Interviewer: The target is restriction endonuclease subunit S from Kineococcus, possibly just one domain: MPPPGAGEWQADAVTWLLDQAPPEFRSYAVVRHHPLLLAWLVAHHVRAQQEALRAARSTARRDLSQELPPEVAPRLFDVLDREELRLRRLARAVDLLEQAVRGRRFVPRM

The starting antibody Fv, with each chain numbered sequentially: VH: EVQLVESGGGLVQPGGSLRLSCAASGFVLYYFPIHWVRQAPGKGLEWVGAIWAIIGYTNYADSVKGRFTISADTSKNTAYLQMNSLRAEDTAVYYCARRGTDSSPSGFAYWGQGTLVTVSS VL: DIQMTQSPSSLSASVGDRVTITCRASQVIKDYLAWYQQKPGKAPKLLIYAASKLQSGVPSRFSGSGSGTDFTLTISSLQPEDFATYYCQQSYSGLITFGQGTKVEIK

Predicted structure:
């Protein structure tokens, strides 16, 4: 995550969060001024993605022989594994950013 | 919760083209196969094809191979059916559908409301 | 290509009757069989999947049986709202096919 810097840090955080969110979030000015709310919404969006992926993996295990050729099915599981890792890393990054916004702000004695 | 909404149907001349949309909500379309099923007026159900967007795999019924293409736009959570070289026999209500997740083999638990395509001179 | 043949094509029955619809596959499909109900102007509604498993929210008067090539949908006591067309559907292969439908009319 970016180091602390006055307004530039918050603007960078808002931009990064919007890049992870559904496109329609960009049209809501209120969200841009409330980075904690935005981080919370993005975290819930990522969690919903993780739940969807878990359901998709479970369905794929049960239905593979009927819908995919045998040479394709292993590729599906490889892609699902990579997507699971990607979402896990994303969830961690959003959690760290949310904690930073919520009250782990830097108050240096400088 | 899970919803599918088709759009883009209408009147088109034989030999023409039309693109249908299937907008998904309540689930991540990219992770689930999306199927297209059509029904000519007064007739039964006919499977058209499917897409597994996450791996780019598509499959089609013989009746539409080479003329229809299924694609997806993950940023819009939407699947598409591009129909080219349309014929009168392609006249139908077109549905998009998704399988349930309860157990295997799943049936199509989720359907849109359908969109009508009429191919007529 | 797996063909699905339903019988009868249509039937008329009274409220309270036991109704049986059959579906035959042109080759063995194990239990990869679903049943749908469709009312005029509406999308199909899943009733039975995996040949015999009842979909959530479907009344218990609906039941499915069979495996291999011969399958049956049974409505144990027909209700007025069961007026509809019923379809079977195989998903054993990647080329999904439906039966031609059975229209159930209430007397």
């Amino acid at each position: 995550m970016p180091p602390p810097g006055a307004g530039e840090w918050q603007a960078d955080a808002v931009t990064w969060l919007l890049d992870q969110a559904p496109p329609e979030f960009r049209s809501y000015a209120v969200v841009r001024h409330h980075p904690l709310l935005l981080a919370w919404l993005v975290a819930h969006h990522v969690r919903a993605q993780q739940e969807a992926l878990r359901a998709a993996r479970s369905t794929a295990r049960r239905d593979l022989s009927q819908e995919l050729p045998p040479e394709v099915a292993p590729r599906l599981f490889d892609v699902l594994d990579r997507e699971e890792l990607r979402l896990r890393r994303l969830a961690r990054a959003v959690d760290l950013l949310e904690q930073a916004v919520r009250g782990r702000r830097f108050v240096p004695r400088m | 919760e899970v919803q599918l909404v088709e759009s883009g149907g209408g009147l088109v001349q034989p030999g023409g083209s039309l693109r249908l949309s299937c907008a998904a909500s309540g689930f991540v379309l990219y992770y689930f196969p999306i199927h297209w099923v059509r029904q000519a007026p007064g007739k039964g159900l006919e499977w058209v094809g499917a897409i597994w967007a996450i791996i780019g795999y598509t499959n089609y019924a013989d009746s539409v191979k080479g003329r229809f293409t299924i694609s997806a736009d993950t940023s819009k959570n939407t699947a598409y059916l591009q129909m080219n070289s349309l014929r009168a026999e392609d006249t139908a209500v077109y549905y998009c559908a998704r399988r349930g997740t309860d157990s295997s083999p799943s049936g199509f638990a989720y359907w849109g409301q359908g969109t009508l395509v009429t191919v007529s001179s | 290509d797996i063909q699905m043949t339903q019988s009868p094509s249509s039937l008329s029955a009274s409220v309270g009757d036991r109704v049986t619809i059959t579906c035959r596959a042109s080759q063995v499909i194990k239990d990869y069989l679903a049943w749908y109900q469709q009312k005029p102007g509406k999308a199909p509604k899943l009733l039975i999947y995996a040949a015999s498993k009842l979909q959530s929210g479907v009344p218990s008067r609906f039941s499915g049986s069979g495996s291999g090539t011969d399958f049956t949908l049974t409505i144990s006591s027909l209700q007025p709202e069961d007026f509809a067309t019923y379809y079977c559907q195989q998903s054993y292969s990647g080329l999904i096919t439906f039966g031609q439908g059975t229209k159930v009319e209430i007397k």

Designer: All structures and effects of sequence changes here are inferred from computed models, not measured.

Interviewer: Relative to the starting sequence, is VH S106T/VL Y32L predicted to bind more tightly or more loosely?

Designer: Neither. VH S106 and S104 lose their hydrogen bonds to target D63, and the smaller VL L32 no longer rests against target Q66. These contacts appear dispensable.

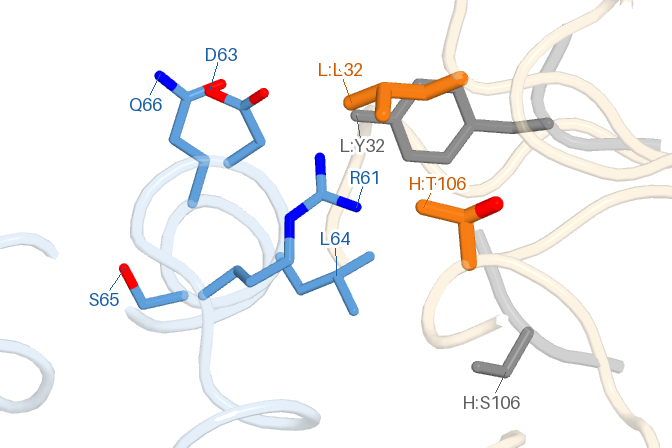
VL Y32L/VH S106T near target D63 and Q66, with old side chains gray, new ones orange and target residues blue. Only one of the repeated predictions is pictured each time, with dashes for its possible hydrogen bonds; only those that persist from model to model count as bonds in the text.

Interviewer: Does VH S103R/S106L show enhanced predicted affinity?

Designer: No, comparable. VH S103 only grazed target R62, and arginine finds no lasting partner. Leucine's side chain cannot hydrogen-bond, and the bonds to target D63 again disappear at little apparent cost.

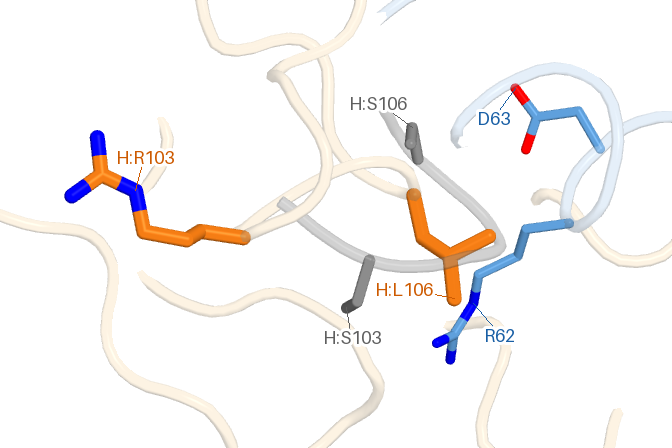
VH S103R/S106L beside target R62 and D63.

Interviewer: What would you expect VH Y57L/D102N/P105R to do to binding?

Designer: Probably weaken it greatly; no reliable complex emerges. VH Y57 lay against target L68 and P69, which leucine may cover poorly. Removing VH D102's negative charge and adding arginine near target R62 could also hurt.

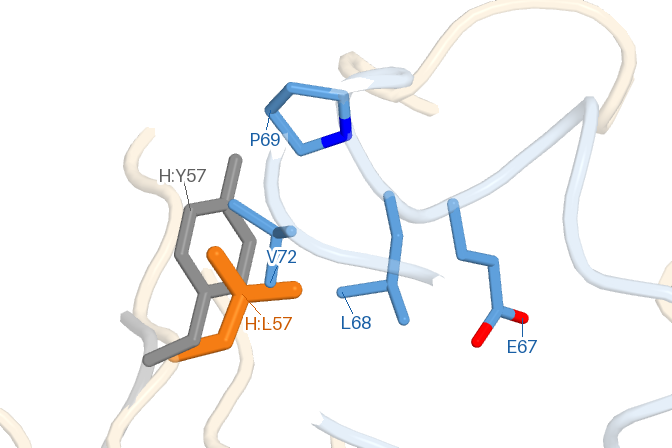
VH Y57L overlaid on the parent pose, near target L68 and P69.

Interviewer: Assume VH W52Y with VL Y92R/G94P. Is binding predicted to drop?

Designer: No, it should stay level. Like tryptophan, VH Y52 contacts target L68, and it adds target L64 and a hydrogen bond to E67. VL R92 hydrogen-bonds to target Q66 and VL P94 meets target E67, while VH S104 releases target D63. The extra contacts bring no clear gain.

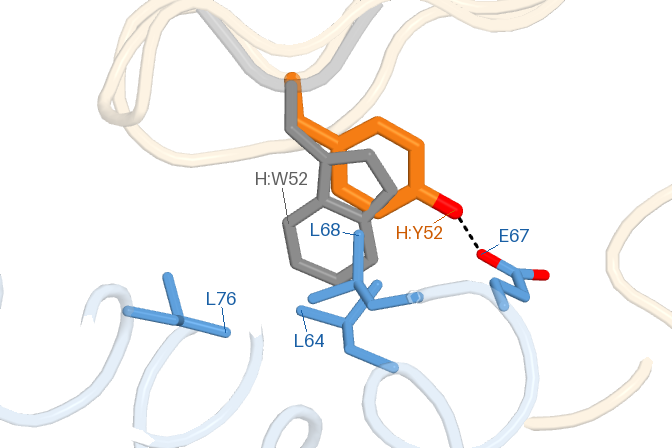
VH W52Y among target L64, E67 and L68.

Interviewer: Is VH Y31Q/S103N/P105I a tighter or looser binder in the model?

Designer: Far looser, with no dependable pose. VH Y31 covered target A52 and L53 and hydrogen-bonded to E83. The other two positions made only glancing contact, so losing the ring is my main suspect.

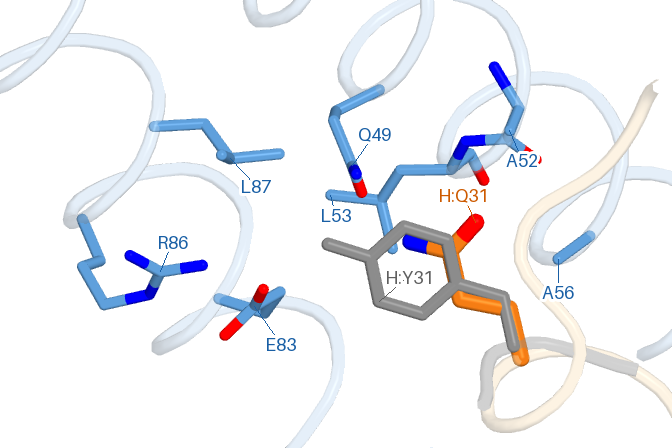
VH Y31Q overlaid on the parent pose, near target A52, L53 and E83.

Interviewer: Does VH F32Y/I54M/I55N improve predicted affinity?

Designer: No, it falls sharply, and the binder has no convincing placement. VH F32 sat on target A55 and A56, while the isoleucines together covered target L68, L76 and V79. Polar groups, especially asparagine's amide, plausibly suit these nonpolar surfaces badly.

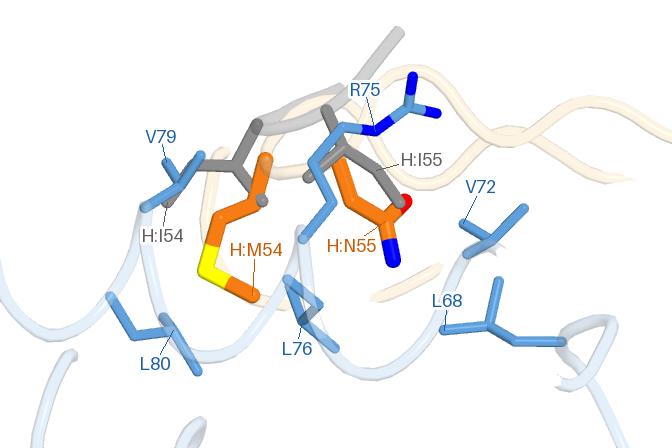
VH I54M/I55N overlaid on the parent pose, near target L68, L76 and V79.

Interviewer: What do you expect from VH P33L with VL Y92R/G94A?

Designer: Probably much weaker binding, with the pose uncertain. Contacts don't explain it, since all three positions had little or none. VL Y92R was tolerated in design 4; perhaps VH P33 shapes its loop.

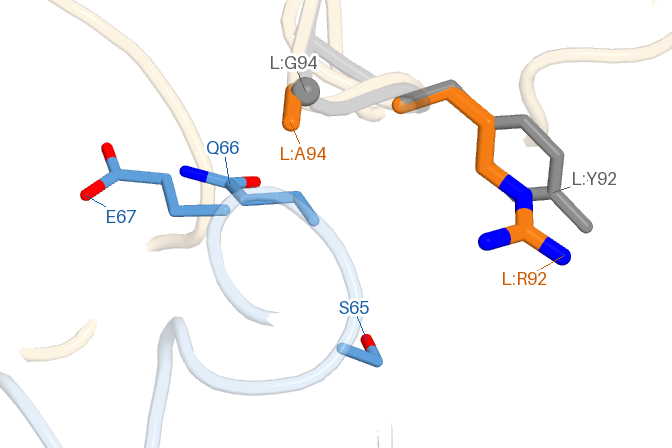
VL Y92R/G94A overlaid on the parent pose, near target Q66 and E67.

Interviewer: Suppose we introduce VH F32Y/I54P with VL S91G. Does predicted binding drop?

Designer: Yes, steeply, leaving no trustworthy pose. Proline may distort the loop where VH I54 met target V79, whereas VL S91 merely brushed target Q66. VH F32Y appears in a second large loss, though never alone.

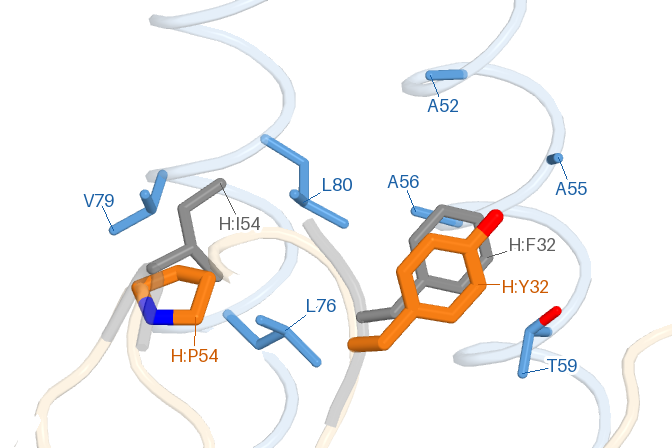
VH F32Y/I54P near target A55, A56 and V79.

Interviewer: Is VH V28I/W52Y/R99K predicted to be tighter or looser?

Designer: Tighter, so it becomes the parent sequence. VH I28 keeps valine's contacts with target Q49 and A52, and VH K99 preserves the salt bridge to target E67. VH Y52 adds target L64 and a hydrogen bond to E67, as in the neutral design 4, so it cannot simply take the credit.

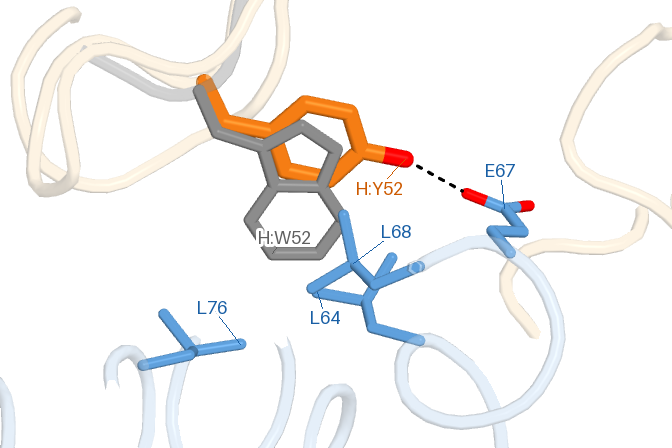
VH W52Y beside target L64, E67 and L68.

Interviewer: Does VH Y52D/S103R with VL Y92N enhance computed affinity over this parent sequence?

Designer: No, it is greatly diminished, with no settled pose. Aspartate replaces a ring lying on target L64 and L68 and could repel target E67. VL Y92's contact with target Q66 may also matter; VH S103 had no stable partner.

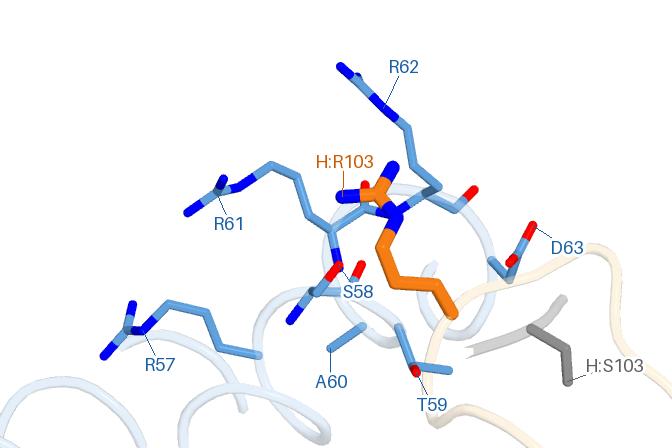
VH S103R overlaid on the parent pose, near target R62 and D63.

Interviewer: What would VH Y31L/S103F/S104N do to binding strength?

Designer: Probably weaken it severely; the model cannot place the binder reliably. VH Y31 spanned target Q49, A52, L53 and E83, and leucine offers neither that reach nor a hydroxyl. The serines had little contact, though replacing them could alter their loop.

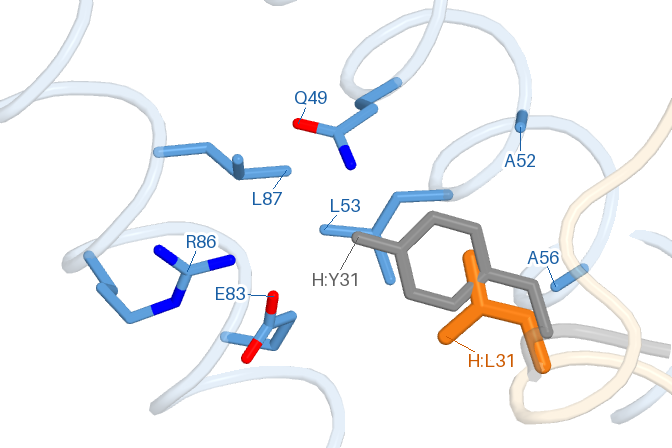
VH Y31L near target Q49, A52, L53 and E83.

Interviewer: Assume VH Y31L/P105N. Is binding predicted to drop?

Designer: Yes, plainly. VH L31 retains target A52 and L53 but loses Q49 and E83, and VH I55 leaves target V79. VH N105, like the proline, makes only faint contact. This milder loss suggests that design 11's serine changes contributed there.

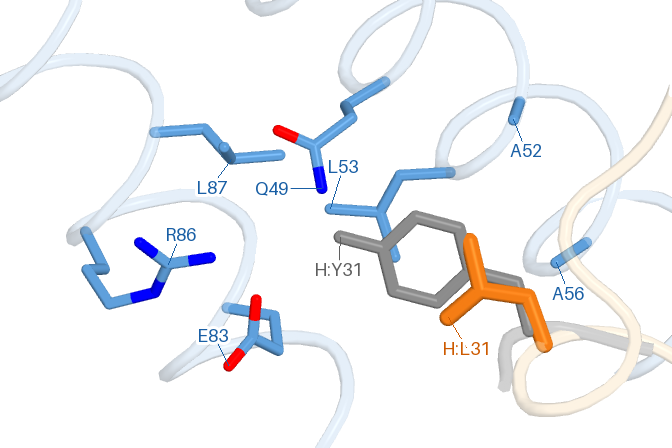
VH Y31L facing target A52, L53 and E83.

Interviewer: Is VL Y32R/I96Y tighter or looser in the prediction?

Designer: Tighter, and it becomes the parent sequence. VL Y32 rested on target Q66; arginine instead forms a salt bridge with target E67 and hydrogen-bonds to the R62 backbone. VL Y96 also hydrogen-bonds to target E67, which isoleucine hardly reached, while VH Y52 gives up that bond. Surrounding this carboxylate with donors plausibly helps.

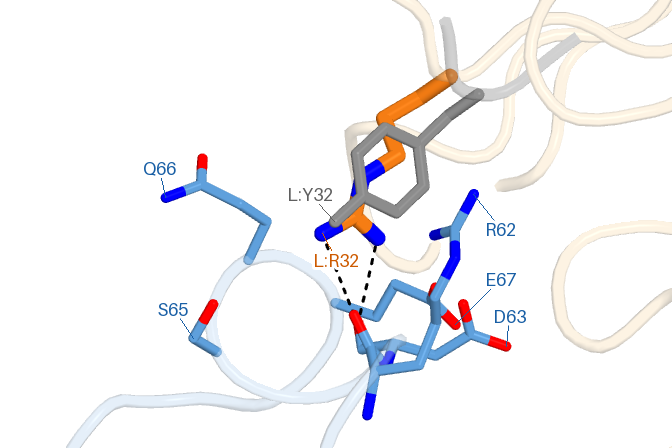
VL Y32R near target R62, Q66 and E67.

Interviewer: Does VH Y30K/I55V with VL S93L show enhanced predicted affinity?

Designer: Yes, and all three changes enter the parent sequence. VH Y30 had no stable contact, whereas lysine forms a salt bridge with target E83, despite nearby R86. VH V55 keeps target R75 and L76 but loses V79, while VH I54 gains target L80 and E83. VL L93 makes a backbone-to-backbone hydrogen bond with target Q66. Their separate contributions are unknown.

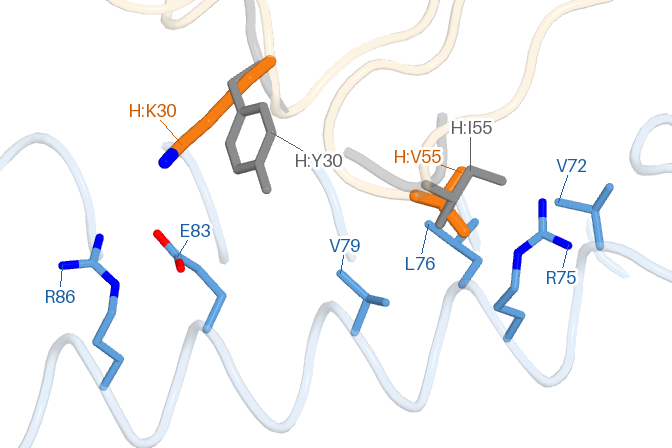
VH Y30K/I55V near target R75, L76, E83 and R86.

Interviewer: What would you expect of VH Y31F/I54L/D102R?

Designer: Probably weaker binding. Lacking the hydroxyl, VH F31 cannot hydrogen-bond to target E83, and VH L54 loses contact with that residue. VH D102 hydrogen-bonded to target S58; arginine instead brings positive charge close to target R62. VH F32 also leaves target A55 and A56. Any of these could contribute.

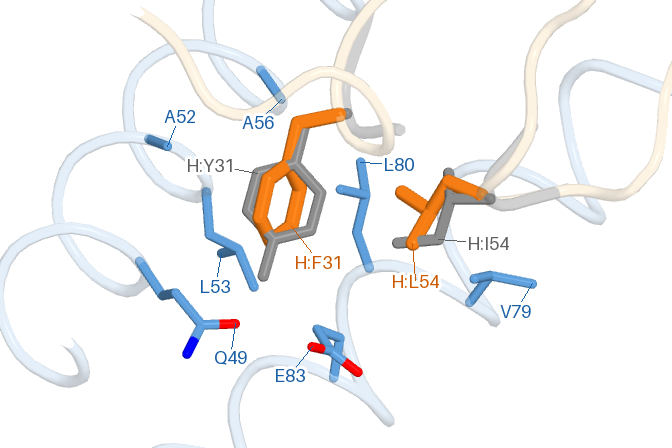
VH Y31F/I54L near target A52, L53, V79, L80 and E83.

Interviewer: Assume VH Y52R/D102N with VL Y92I. Is binding predicted to drop?

Designer: Yes, although VH R52 keeps tyrosine's contact with target L76 and adds L68 and a salt bridge to D63. VH N102 trades a hydrogen bond with target S58 for a backbone one with R62, and VL I92 loses a faint touch on target Q66. Contacts from VH I28, VH T101 and VL S91 also vanish, perhaps outweighing the bridge.

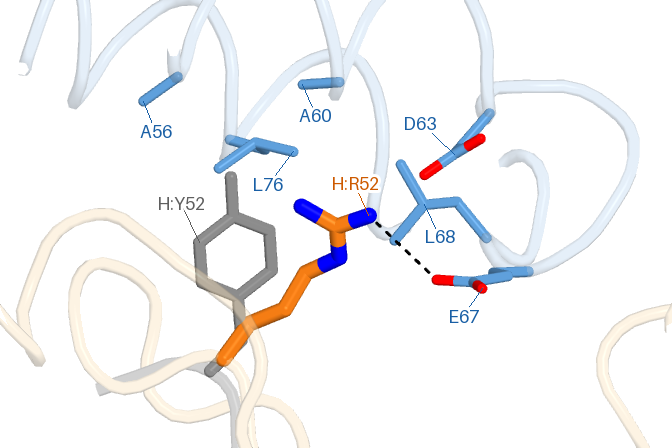
VH Y52R near target D63, L68 and L76.

Interviewer: Which design comes out best?

Designer: Design 14, carrying VH V28I/Y30K/W52Y/I55V/R99K and VL Y32R/S93L/I96Y. It is predicted to bind far better than the start, with moderate confidence in its interface.

Its sequence is: VH: EVQLVESGGGLVQPGGSLRLSCAASGFILKYFPIHWVRQAPGKGLEWVGAIYAIVGYTNYADSVKGRFTISADTSKNTAYLQMNSLRAEDTAVYYCARKGTDSSPSGFAYWGQGTLVTVSS VL: DIQMTQSPSSLSASVGDRVTITCRASQVIKDRLAWYQQKPGKAPKLLIYAASKLQSGVPSRFSGSGSGTDFTLTISSLQPEDFATYYCQQSYLGLYTFGQGTKVEIK

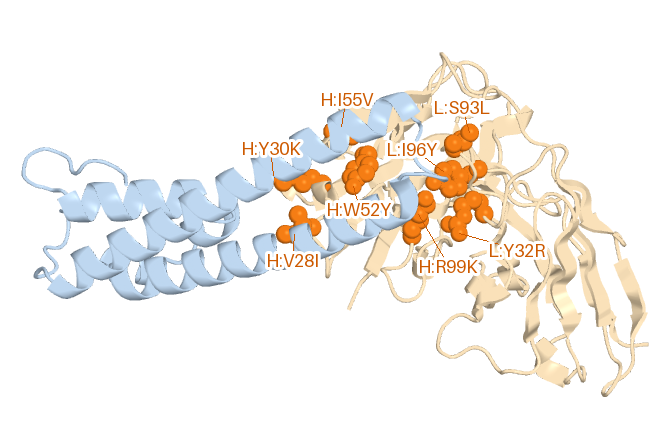
The whole final complex, target pale blue and binder pale orange, with side chains that differ from the start as orange spheres.

Interviewer: What does this target want from a binder?

Designer: The predictions favor nonpolar cover for its helices: VH I28, Y31 and F32 over target A52, L53, A55 and A56, and branched aliphatic residues at VH 54 and 55 over target L76, V79 and L80. Aromatic rings suit VH 52 and 57, against target L76 and P69 respectively.

They also favor positive charges and hydrogen-bond donors at two target glutamates: VH K30 and Y31 at E83, and VH K99 and VL R32 at E67. VL L93 and G94 add backbone bonds to target Q66 and E67, while bonds to target D63 seem optional.

Changes came in groups, so the cautions are inferences: avoid replacing VH Y31, P33 or D102, adding polarity at VH 32 or 55, and putting proline at VH 54 or a charge at VH 52.